# Mutating a minibinder against a Chlamydiota tetratricopeptide repeat protein

Target sequence: MASFEKYKKDIPLLVEAGLIAIKQGDEDSAKKLFEGVHAIDPANPNVNMGYALIALHKMDLSVAERKFNEVIAKDKTHYQAKAFLSFTYVLSAIEVKDTQKQLSYLKKGADLAEEVINKSDLQSTRELAQSVLDWETQLQEKAQATRAPGF

Starting binder, 73 residues: EEEEEEEEEEREEKLFLELFDSFVGNVIRRLAKEAGDEEVLESVESSSSSSLNRKELNEALSVLLDAVDKRSQ

Structure prediction before any mutation:
Amino acid sequence: MASFEKYKKDIPLLVEAGLIAIKQGDEDSAKKLFEGVHAIDPANPNVNMGYALIALHKMDLSVAERKFNEVIAKDKTHYQAKAFLSFTYVLSAIEVKDTQKQLSYLKKGADLAEEVINKSDLQSTRELAQSVLDWETQLQEKAQATRAPGF
Amino acid sequence: EEEEEEEEEEREEKLFLELFDSFVGNVIRRLAKEAGDEEVLESVESSSSSSLNRKELNEALSVLLDAVDKRSQ
Repeated sequence: MASFEKYKKDIPLLVEAGLIAIKQGDEDSAKKLFEGVHAIDPANPNVNMGYALIALHKMDLSVAERKFNEVIAKDKTHYQAKAFLSFTYVLSAIEVKDTQKQLSYLKKGADLAEEVINKSDLQSTRELAQSVLDWETQLQEKAQATRAPGF
Repeated sequence: EEEEEEEEEEREEKLFLELFDSFVGNVIRRLAKEAGDEEVLESVESSSSSSLNRKELNEALSVLLDAVDKRSQ
């Protein structure tokens, strides 16, 4: 079993490059960069974070949800993953046609966002979660209000 | 030592936040294009390769909610 431990100092650069590749829509480069992170440190949470973000960029919401949950299963305090999962639930709610499924997604997302706001030590992560929660609240209000009689 | 590790964490946090802002912008752009809202498209285009600030996100959220509402009629 080859050890890539001597390359661990390169992981931050690989993660940065992988995130930039995702922003540019270069899925192939992003995958190779996160495969590099995996080869150096298989337990690094940014492996599954990277795959989740690739899926989210392509709007593959079910894959994104699964990958974020894999991160969270290994670290229940990974509040960035919880915040992005909350965002994934907002997008899922926008896509479904069934009102009960829509409200179910919005509730799951709101619960996650509130947890992140209350527990994360990082202001940037709490602000991200607050933005998502604001959207979930407004979508819930609009979904309920559209059933009221109009003029 | 601890300061260097803290700086790395802050840099990583900034990258994830920039990516989130990019995703939000892409979603809003798609919905505004579907709704034909050129005013929102121009706002998102001016920020498309950089992060949106909080005020811009809140304005785009209003447009997103309106676009969703129109599609639900």

The site is largely helical. Binder helix 1 lies across target Leu19, Leu53, Phe84, Phe87 and Leu128, while helix 3 meets target Ile94, Trp135 and Lys142. All structures and outcomes here come from computation, with nothing measured experimentally.

Each mutant is built on the baseline, the best design so far. Mutated residues belong to the binder, and their contact partners to the target.

## Phe16 to Leu, Phe23 to Met

Phe16 touches target Leu19, Met49, Leu53, Gln80 and Phe84; Phe23 touches Ile22, Leu53, Leu56, His57, Phe84 and Phe87. It would seem that the pair leaves predicted affinity higher, and it becomes the baseline.

Leu16 keeps Leu19, Gln80 and Phe84, while Met23 keeps Leu56, His57 and Phe87. Contacts shrink, so slimmer side chains may simply seat the helix better.

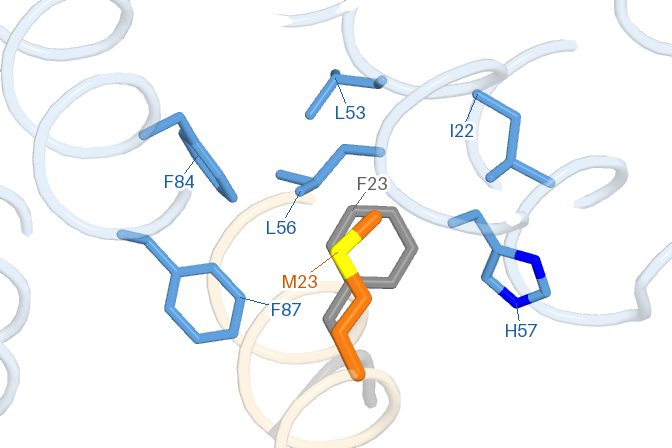
Phe23 to Met near target Leu56, His57 and Phe87, with the old side chain gray, the new orange and target residues blue. Throughout, dashed lines are the polar contacts of just the one model drawn; the text goes by what most predictions agree on, which may be fewer bonds.

## Leu61 to Met, Ser62 to Ala, Ser72 to Lys

Leu61 rests on target Trp135, Ser62 hydrogen-bonds to Gln138, and Ser72 has no lasting partner. Compared with the baseline, this mutant produces tighter modelled binding, and all three mutations carry forward.

Met61 stays on Trp135, Ala62 holds Gln138 through a backbone hydrogen bond, and Lys72 bonds to the Ile94 backbone. Lysine's reach may help anchor helix 3.

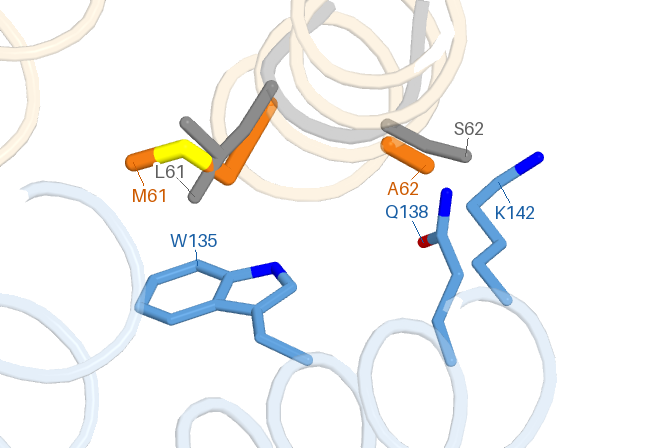
Ser62 to Ala and Leu61 to Met near target Trp135 and Gln138.

## Leu17 to Arg, Arg30 to Tyr, Gln73 to Glu

Leu17 touches target Ser124, while Arg30 grazes Met59 and Gln73 grazes Thr146. The resulting binder is predicted to be looser than the baseline.

Arg17 gains a salt bridge to Glu127, but Tyr30 and Glu73 find no partner. An exposed salt bridge may repay little, since water competes for both charges.

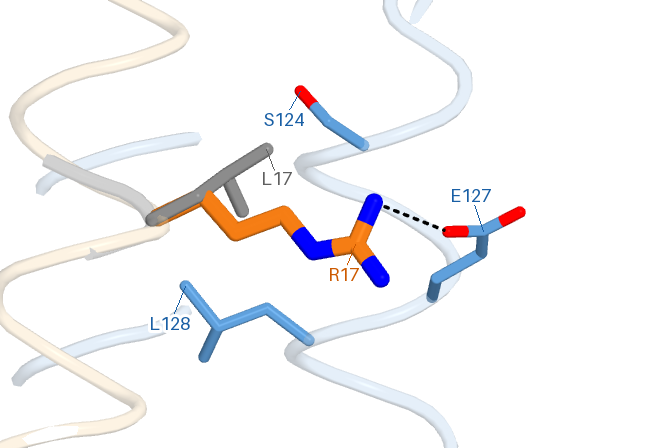
Leu17 to Arg near target Ser124 and Glu127.

## Met23 to Leu, Arg30 to Gln, Met61 to His

Met23 touches target Leu53, Leu56, His57 and Phe87, Arg30 brushes Met59, and Met61 meets Trp135. The computed outcome is strongly negative for binding.

Leu23 loses Leu53, and Gln30 still brushes Met59. His61 adds contacts, including a hydrogen bond to Trp135, but neighbouring bonds to Ser131 and Gln138 vanish. Flexible methionine may fit one or both sites better.

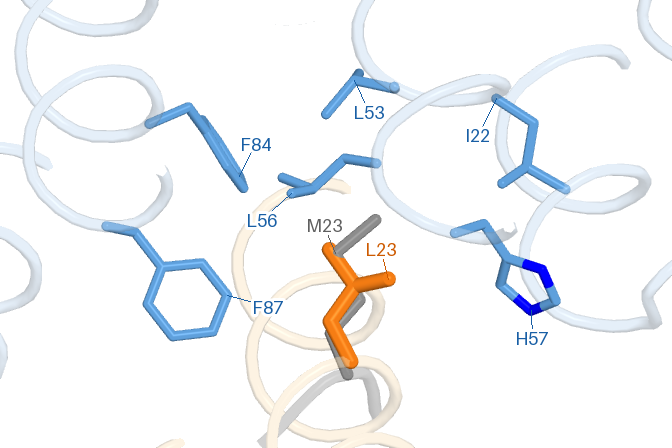
Met23 to Leu near target Leu53, Leu56 and Phe87.

## Arg54 to Gly, Asp66 to Glu, Lys72 to Leu

Arg54 skims target Glu127 and Ser131, Asp66 pairs with Lys142, and Lys72 bonds to the Ile94 backbone. Predicted binding is diminished.

Gly54 and Glu66 have no stable contacts, and Leu72 only grazes Gln102 and Ala143. Lost polar links may explain this, and glycine can also weaken a helix.

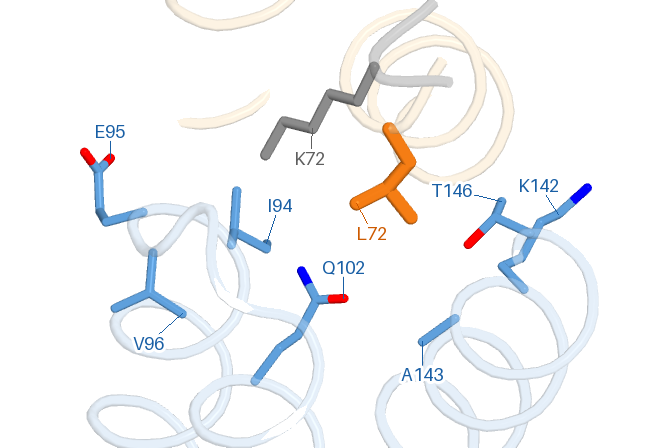
Lys72 to Leu near target Ile94, Gln102 and Ala143.

## Leu15 to Ile, Asp69 to Met, Lys70 to Asp

Leu15 touches target Glu16, Leu19 and Ile20, Asp69 touches Lys142, and Lys70 is unengaged. The mutations appear to raise predicted affinity, making this the baseline.

Ile15 keeps the same partners. Met69 spreads across Gln102, Leu139, Lys142 and Ala143, and Asp70 forms a salt bridge with Lys142. Helix 3 plausibly benefits from both nonpolar coverage and complementary charge.

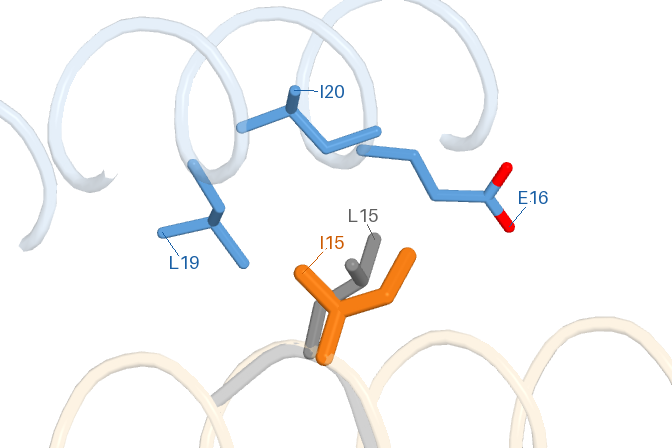
Leu15 to Ile near target Glu16, Leu19 and Ile20.

## Phe20 to Tyr, Arg30 to His, Lys72 to Tyr

Phe20 nestles among target Phe84, Phe87, Leu128, Val132 and Trp135. In this baseline, Arg30 pairs with Glu95 and Lys72 bonds to the Val96 backbone. The mutant produces looser modelled binding.

Tyr20 loses Val132 and Trp135, His30 disengages, and Tyr72 bonds to the Ile94 backbone. A hydroxyl probably suits the nonpolar pocket around position 20 poorly.

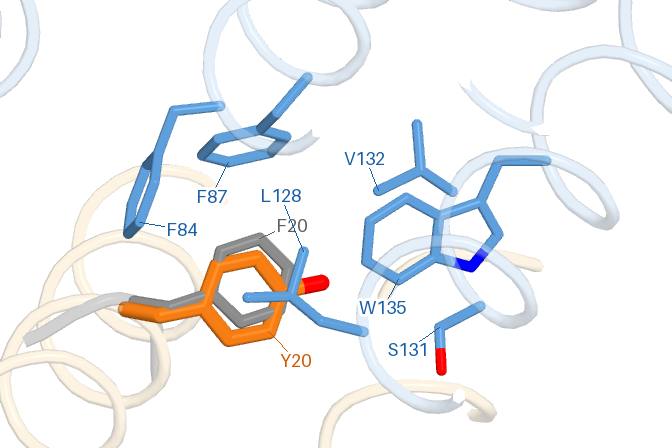
Phe20 to Tyr near target Phe84, Val132 and Trp135.

## Glu13 to Met, Val27 to Ala, Arg54 to Val

Glu13 touches target Leu122, Val27 sits against Leu91, and Arg54 skims Glu127 and Ser131. This design is expected to be a much looser binder.

Met13 shifts to Gln80, Ser124 and Thr125, Ala27 scarcely reaches Leu91, and Val54 only brushes Ser131. Uncovering Leu91 is one plausible cost.

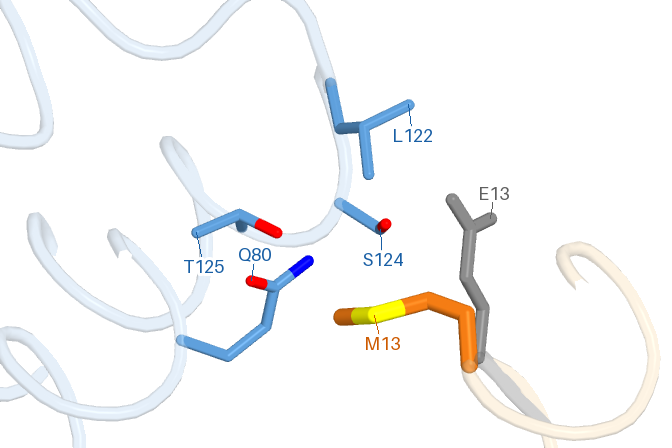
Glu13 to Met near target Gln80, Leu122 and Thr125.

## Ile15 to Val, Ser22 to Trp, Asp66 to Tyr

Ile15 touches target Glu16, Leu19 and Ile20, Ser22 touches Lys23, and Asp66 hydrogen-bonds to Gln138. The computed outcome is negative for binding.

Val15 falls short of Ile20, Trp22 still meets only Lys23, and Tyr66 lies against Gln138 and Lys142 without the hydrogen bond. The added rings apparently fail to offset these losses.

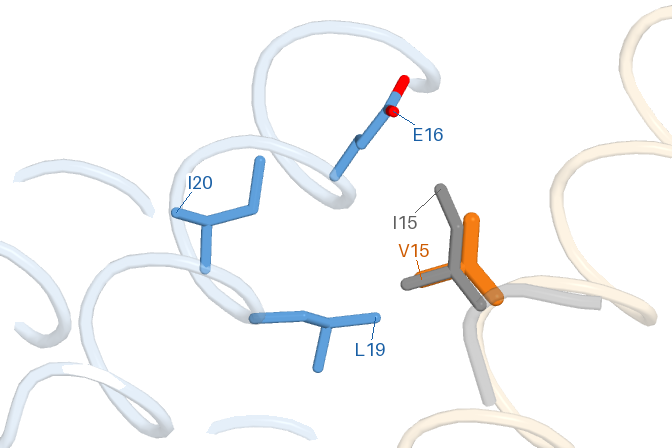
Ile15 to Val near target Leu19 and Ile20.

## Arg11 to Leu, Met61 to Val

Arg11 forms a salt bridge with target Glu16, and Met61 rests on Trp135. Here predicted binding is diminished.

Both partners remain, but Leu11 cannot complement a charge. Short, branched valine may also suit the helix and Trp135 less well.

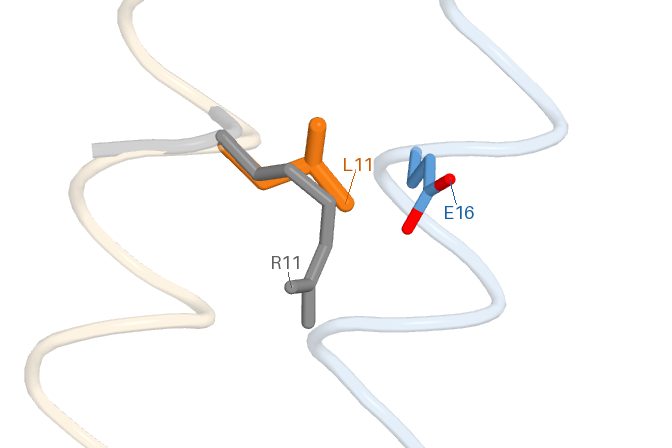
Arg11 to Leu beside target Glu16.

## Leu16 to Pro, Phe20 to Leu, Lys72 to Glu

Leu16 touches target Leu19, Gln80 and Phe84, Phe20 fills its pocket, and Lys72 bonds to the Val96 backbone. It would seem that predicted affinity falls sharply.

The mutant cannot be placed reliably on the target, so its contacts are unknown. Proline lacks a backbone amide hydrogen and may disrupt helix 1.

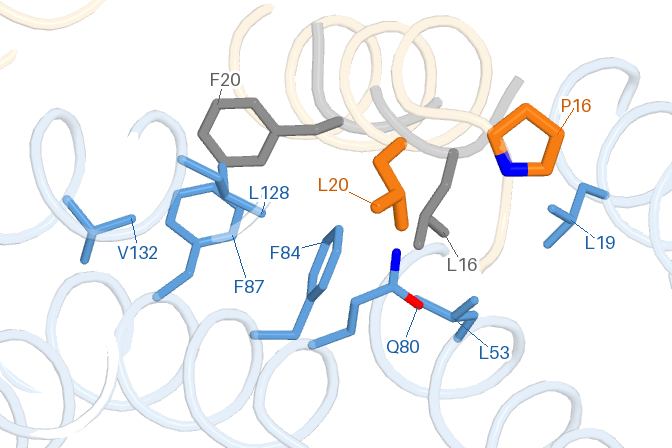
Phe20 to Leu and Leu16 to Pro near target Leu19, Phe84 and Phe87.

## Ser22 to Thr, Asn58 to Arg

Ser22 touches target Lys23, while Asn58 hydrogen-bonds to Ser131 and touches Trp135. The pair produces roughly equivalent modelled binding, so the baseline stays.

Both keep their partners, and Arg58 adds a backbone hydrogen bond to Trp135. Preserving the existing contacts may be all that matters here.

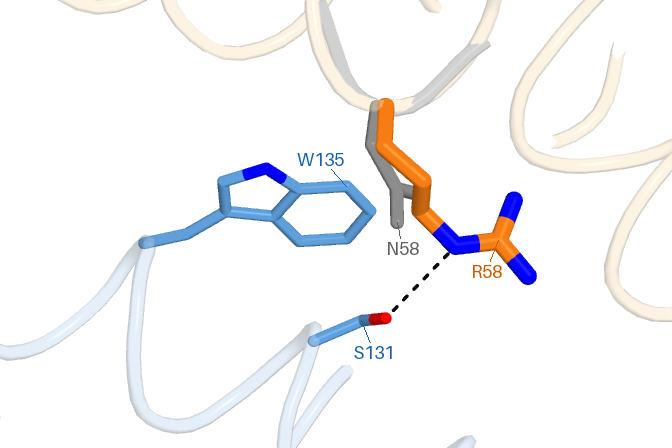
Asn58 to Arg near target Ser131 and Trp135.

## Asn53 to Leu, Lys55 to Arg

Neither Asn53, in a loop, nor Lys55, in helix 3, consistently touches the target. The resulting binder is predicted to be looser.

The replacements make no lasting contact either, so the interface does not explain the result.

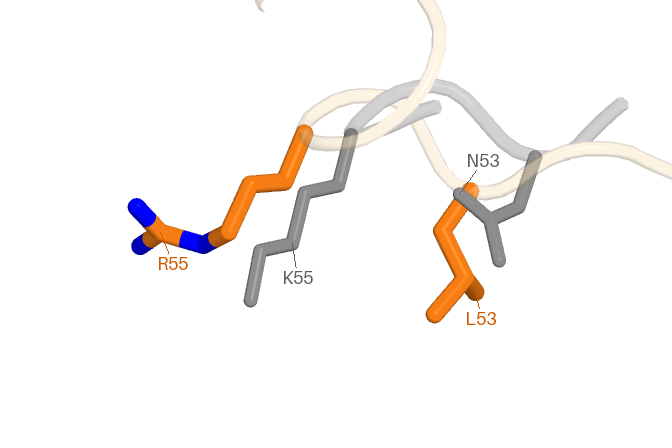
Asn53 to Leu and Lys55 to Arg, with no target residue close enough to draw.

## Val24 to Ala, Asn26 to Arg

Val24 sits against target Phe87 and Trp135, and Asn26 grazes His57. The computed outcome is negative for binding.

Arg26 gains hydrogen bonds to His57, but Ala24 hardly reaches either aromatic ring. The lost nonpolar packing probably outweighs the polar gain.

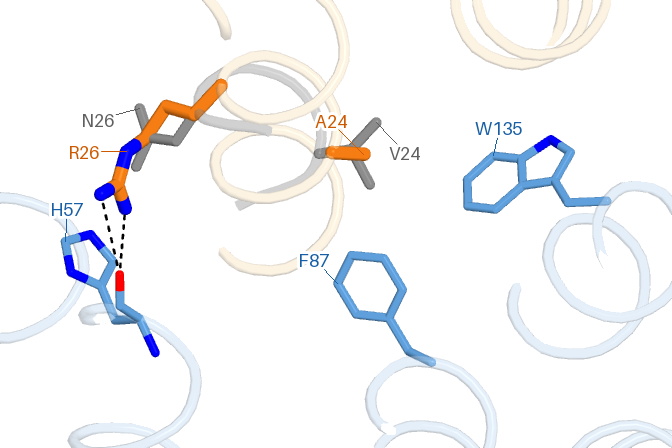
Val24 to Ala and Asn26 to Arg near target His57, Phe87 and Trp135.

## Phe20 to Leu, Ser22 to Gly, Asp70 to Asn

Phe20 occupies its pocket, Ser22 touches target Lys23, and Asp70 pairs with Lys142. Predicted binding is greatly diminished.

Leu20 misses Val132 and Trp135, while Gly22 and Asn70 lose their partners. An underfilled pocket, a more flexible helix and the missing charge could all contribute.

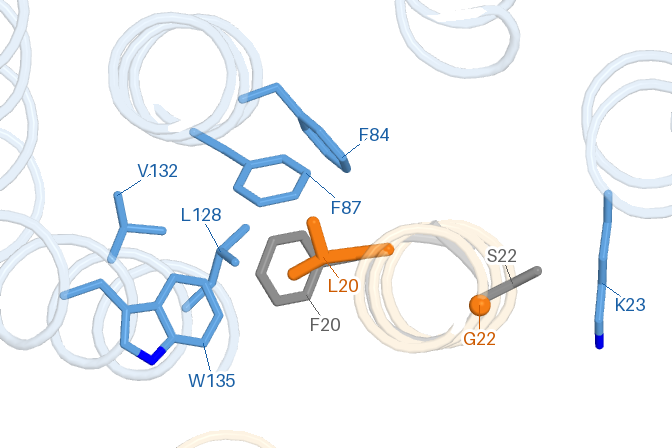
Phe20 to Leu and Ser22 to Gly near target Lys23, Val132 and Trp135.

## Glu18 to Pro, Phe20 to Ile, Leu65 to Met

Glu18 pairs with target Lys23, Phe20 fills its pocket, and Leu65 touches Ile94, Trp135 and Leu139. These mutations appear to leave predicted affinity far lower.

Met65 adds Val90, but Pro18 touches Lys23 without a salt bridge, and Ile20 keeps only Phe84 and Leu128. Helix 1 also loses contacts near its start, consistent with distortion by proline.

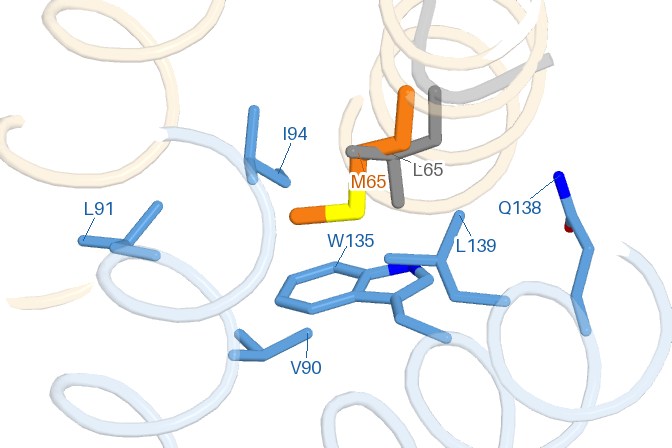
Leu65 to Met near target Val90, Ile94 and Trp135.

## Leu16 to Gln, Phe20 to Val, Met69 to Lys

Leu16 and Phe20 share target Phe84, and Met69 covers Gln102, Leu139, Lys142 and Ala143. The mutant produces much looser modelled binding.

Gln16 and Lys69 hydrogen-bond to Gln80 and Gln102 respectively, but Gln16 leaves Phe84 and Val20 reaches only Phe84 and Leu128. Nonpolar coverage shrinks, and Lys69 may repel Lys142, whose bridge to binder Asp70 disappears.

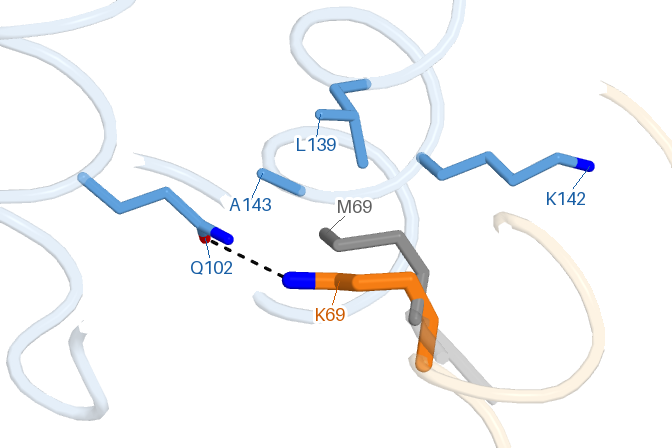
Met69 to Lys near target Gln102, Leu139 and Lys142.

## Arg30 to Met, Arg71 to Lys

Arg30 pairs with target Glu95, and Arg71 has no regular partner. This design is predicted to bind about as tightly as the baseline, which is retained.

Met30 settles against Met59, and Lys71 remains unengaged. The Glu95 salt bridge therefore looks replaceable, perhaps by nonpolar contact.

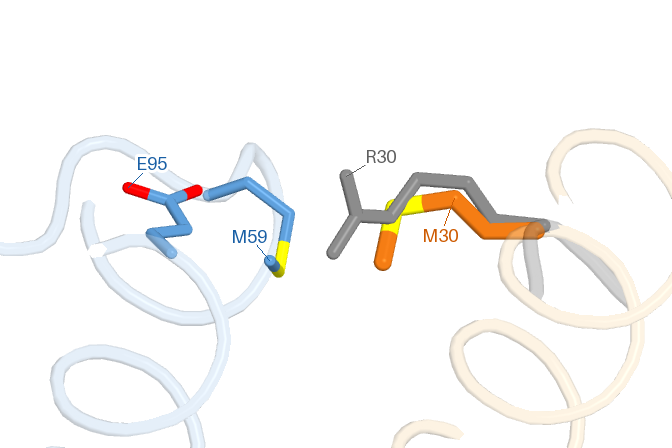
Arg30 to Met near target Met59 and Glu95.

## The resulting design

The best design combines Ile15, Leu16, Met23, Met61, Ala62, Met69, Asp70 and Lys72. Its modelled interface is confident, and its predicted binding is far better than the starting binder's.

Final sequence: EEEEEEEEEEREEKILLELFDSMVGNVIRRLAKEAGDEEVLESVESSSSSSLNRKELNEAMAVLLDAVMDRKQ

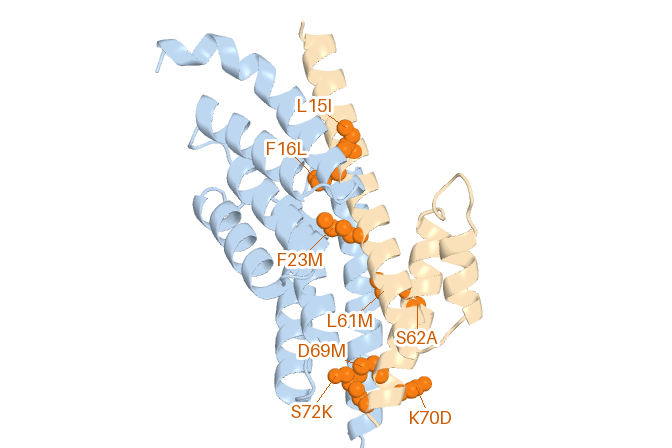
The final complex, with the target pale blue, the binder pale orange and side chains that differ from the start as orange spheres.

## What this target wants

Mutations always came in groups, so single-position preferences are inferences. On binder helix 1, the predictions favor Phe20 in the pocket formed by target Phe84, Phe87, Leu128, Val132 and Trp135; every mutant replacing it fares worse. Around it, they favor medium-sized nonpolar side chains: Ile15, Leu16, Met23, Val24 and Val27.

On helix 3, they favor Met61 against target Trp135, Leu65 and Met69 around Leu139, and Lys72 reaching the target backbone. At the edges, they favor complementary charges, with binder Arg11 facing Glu16, Glu18 facing Lys23 and Asp70 facing Lys142. Positions 22, 30 and 58 tolerate some substitutions.

The predictions argue against proline or glycine within the helices, shrinking the nonpolar core, and trading its packing for extra hydrogen bonds.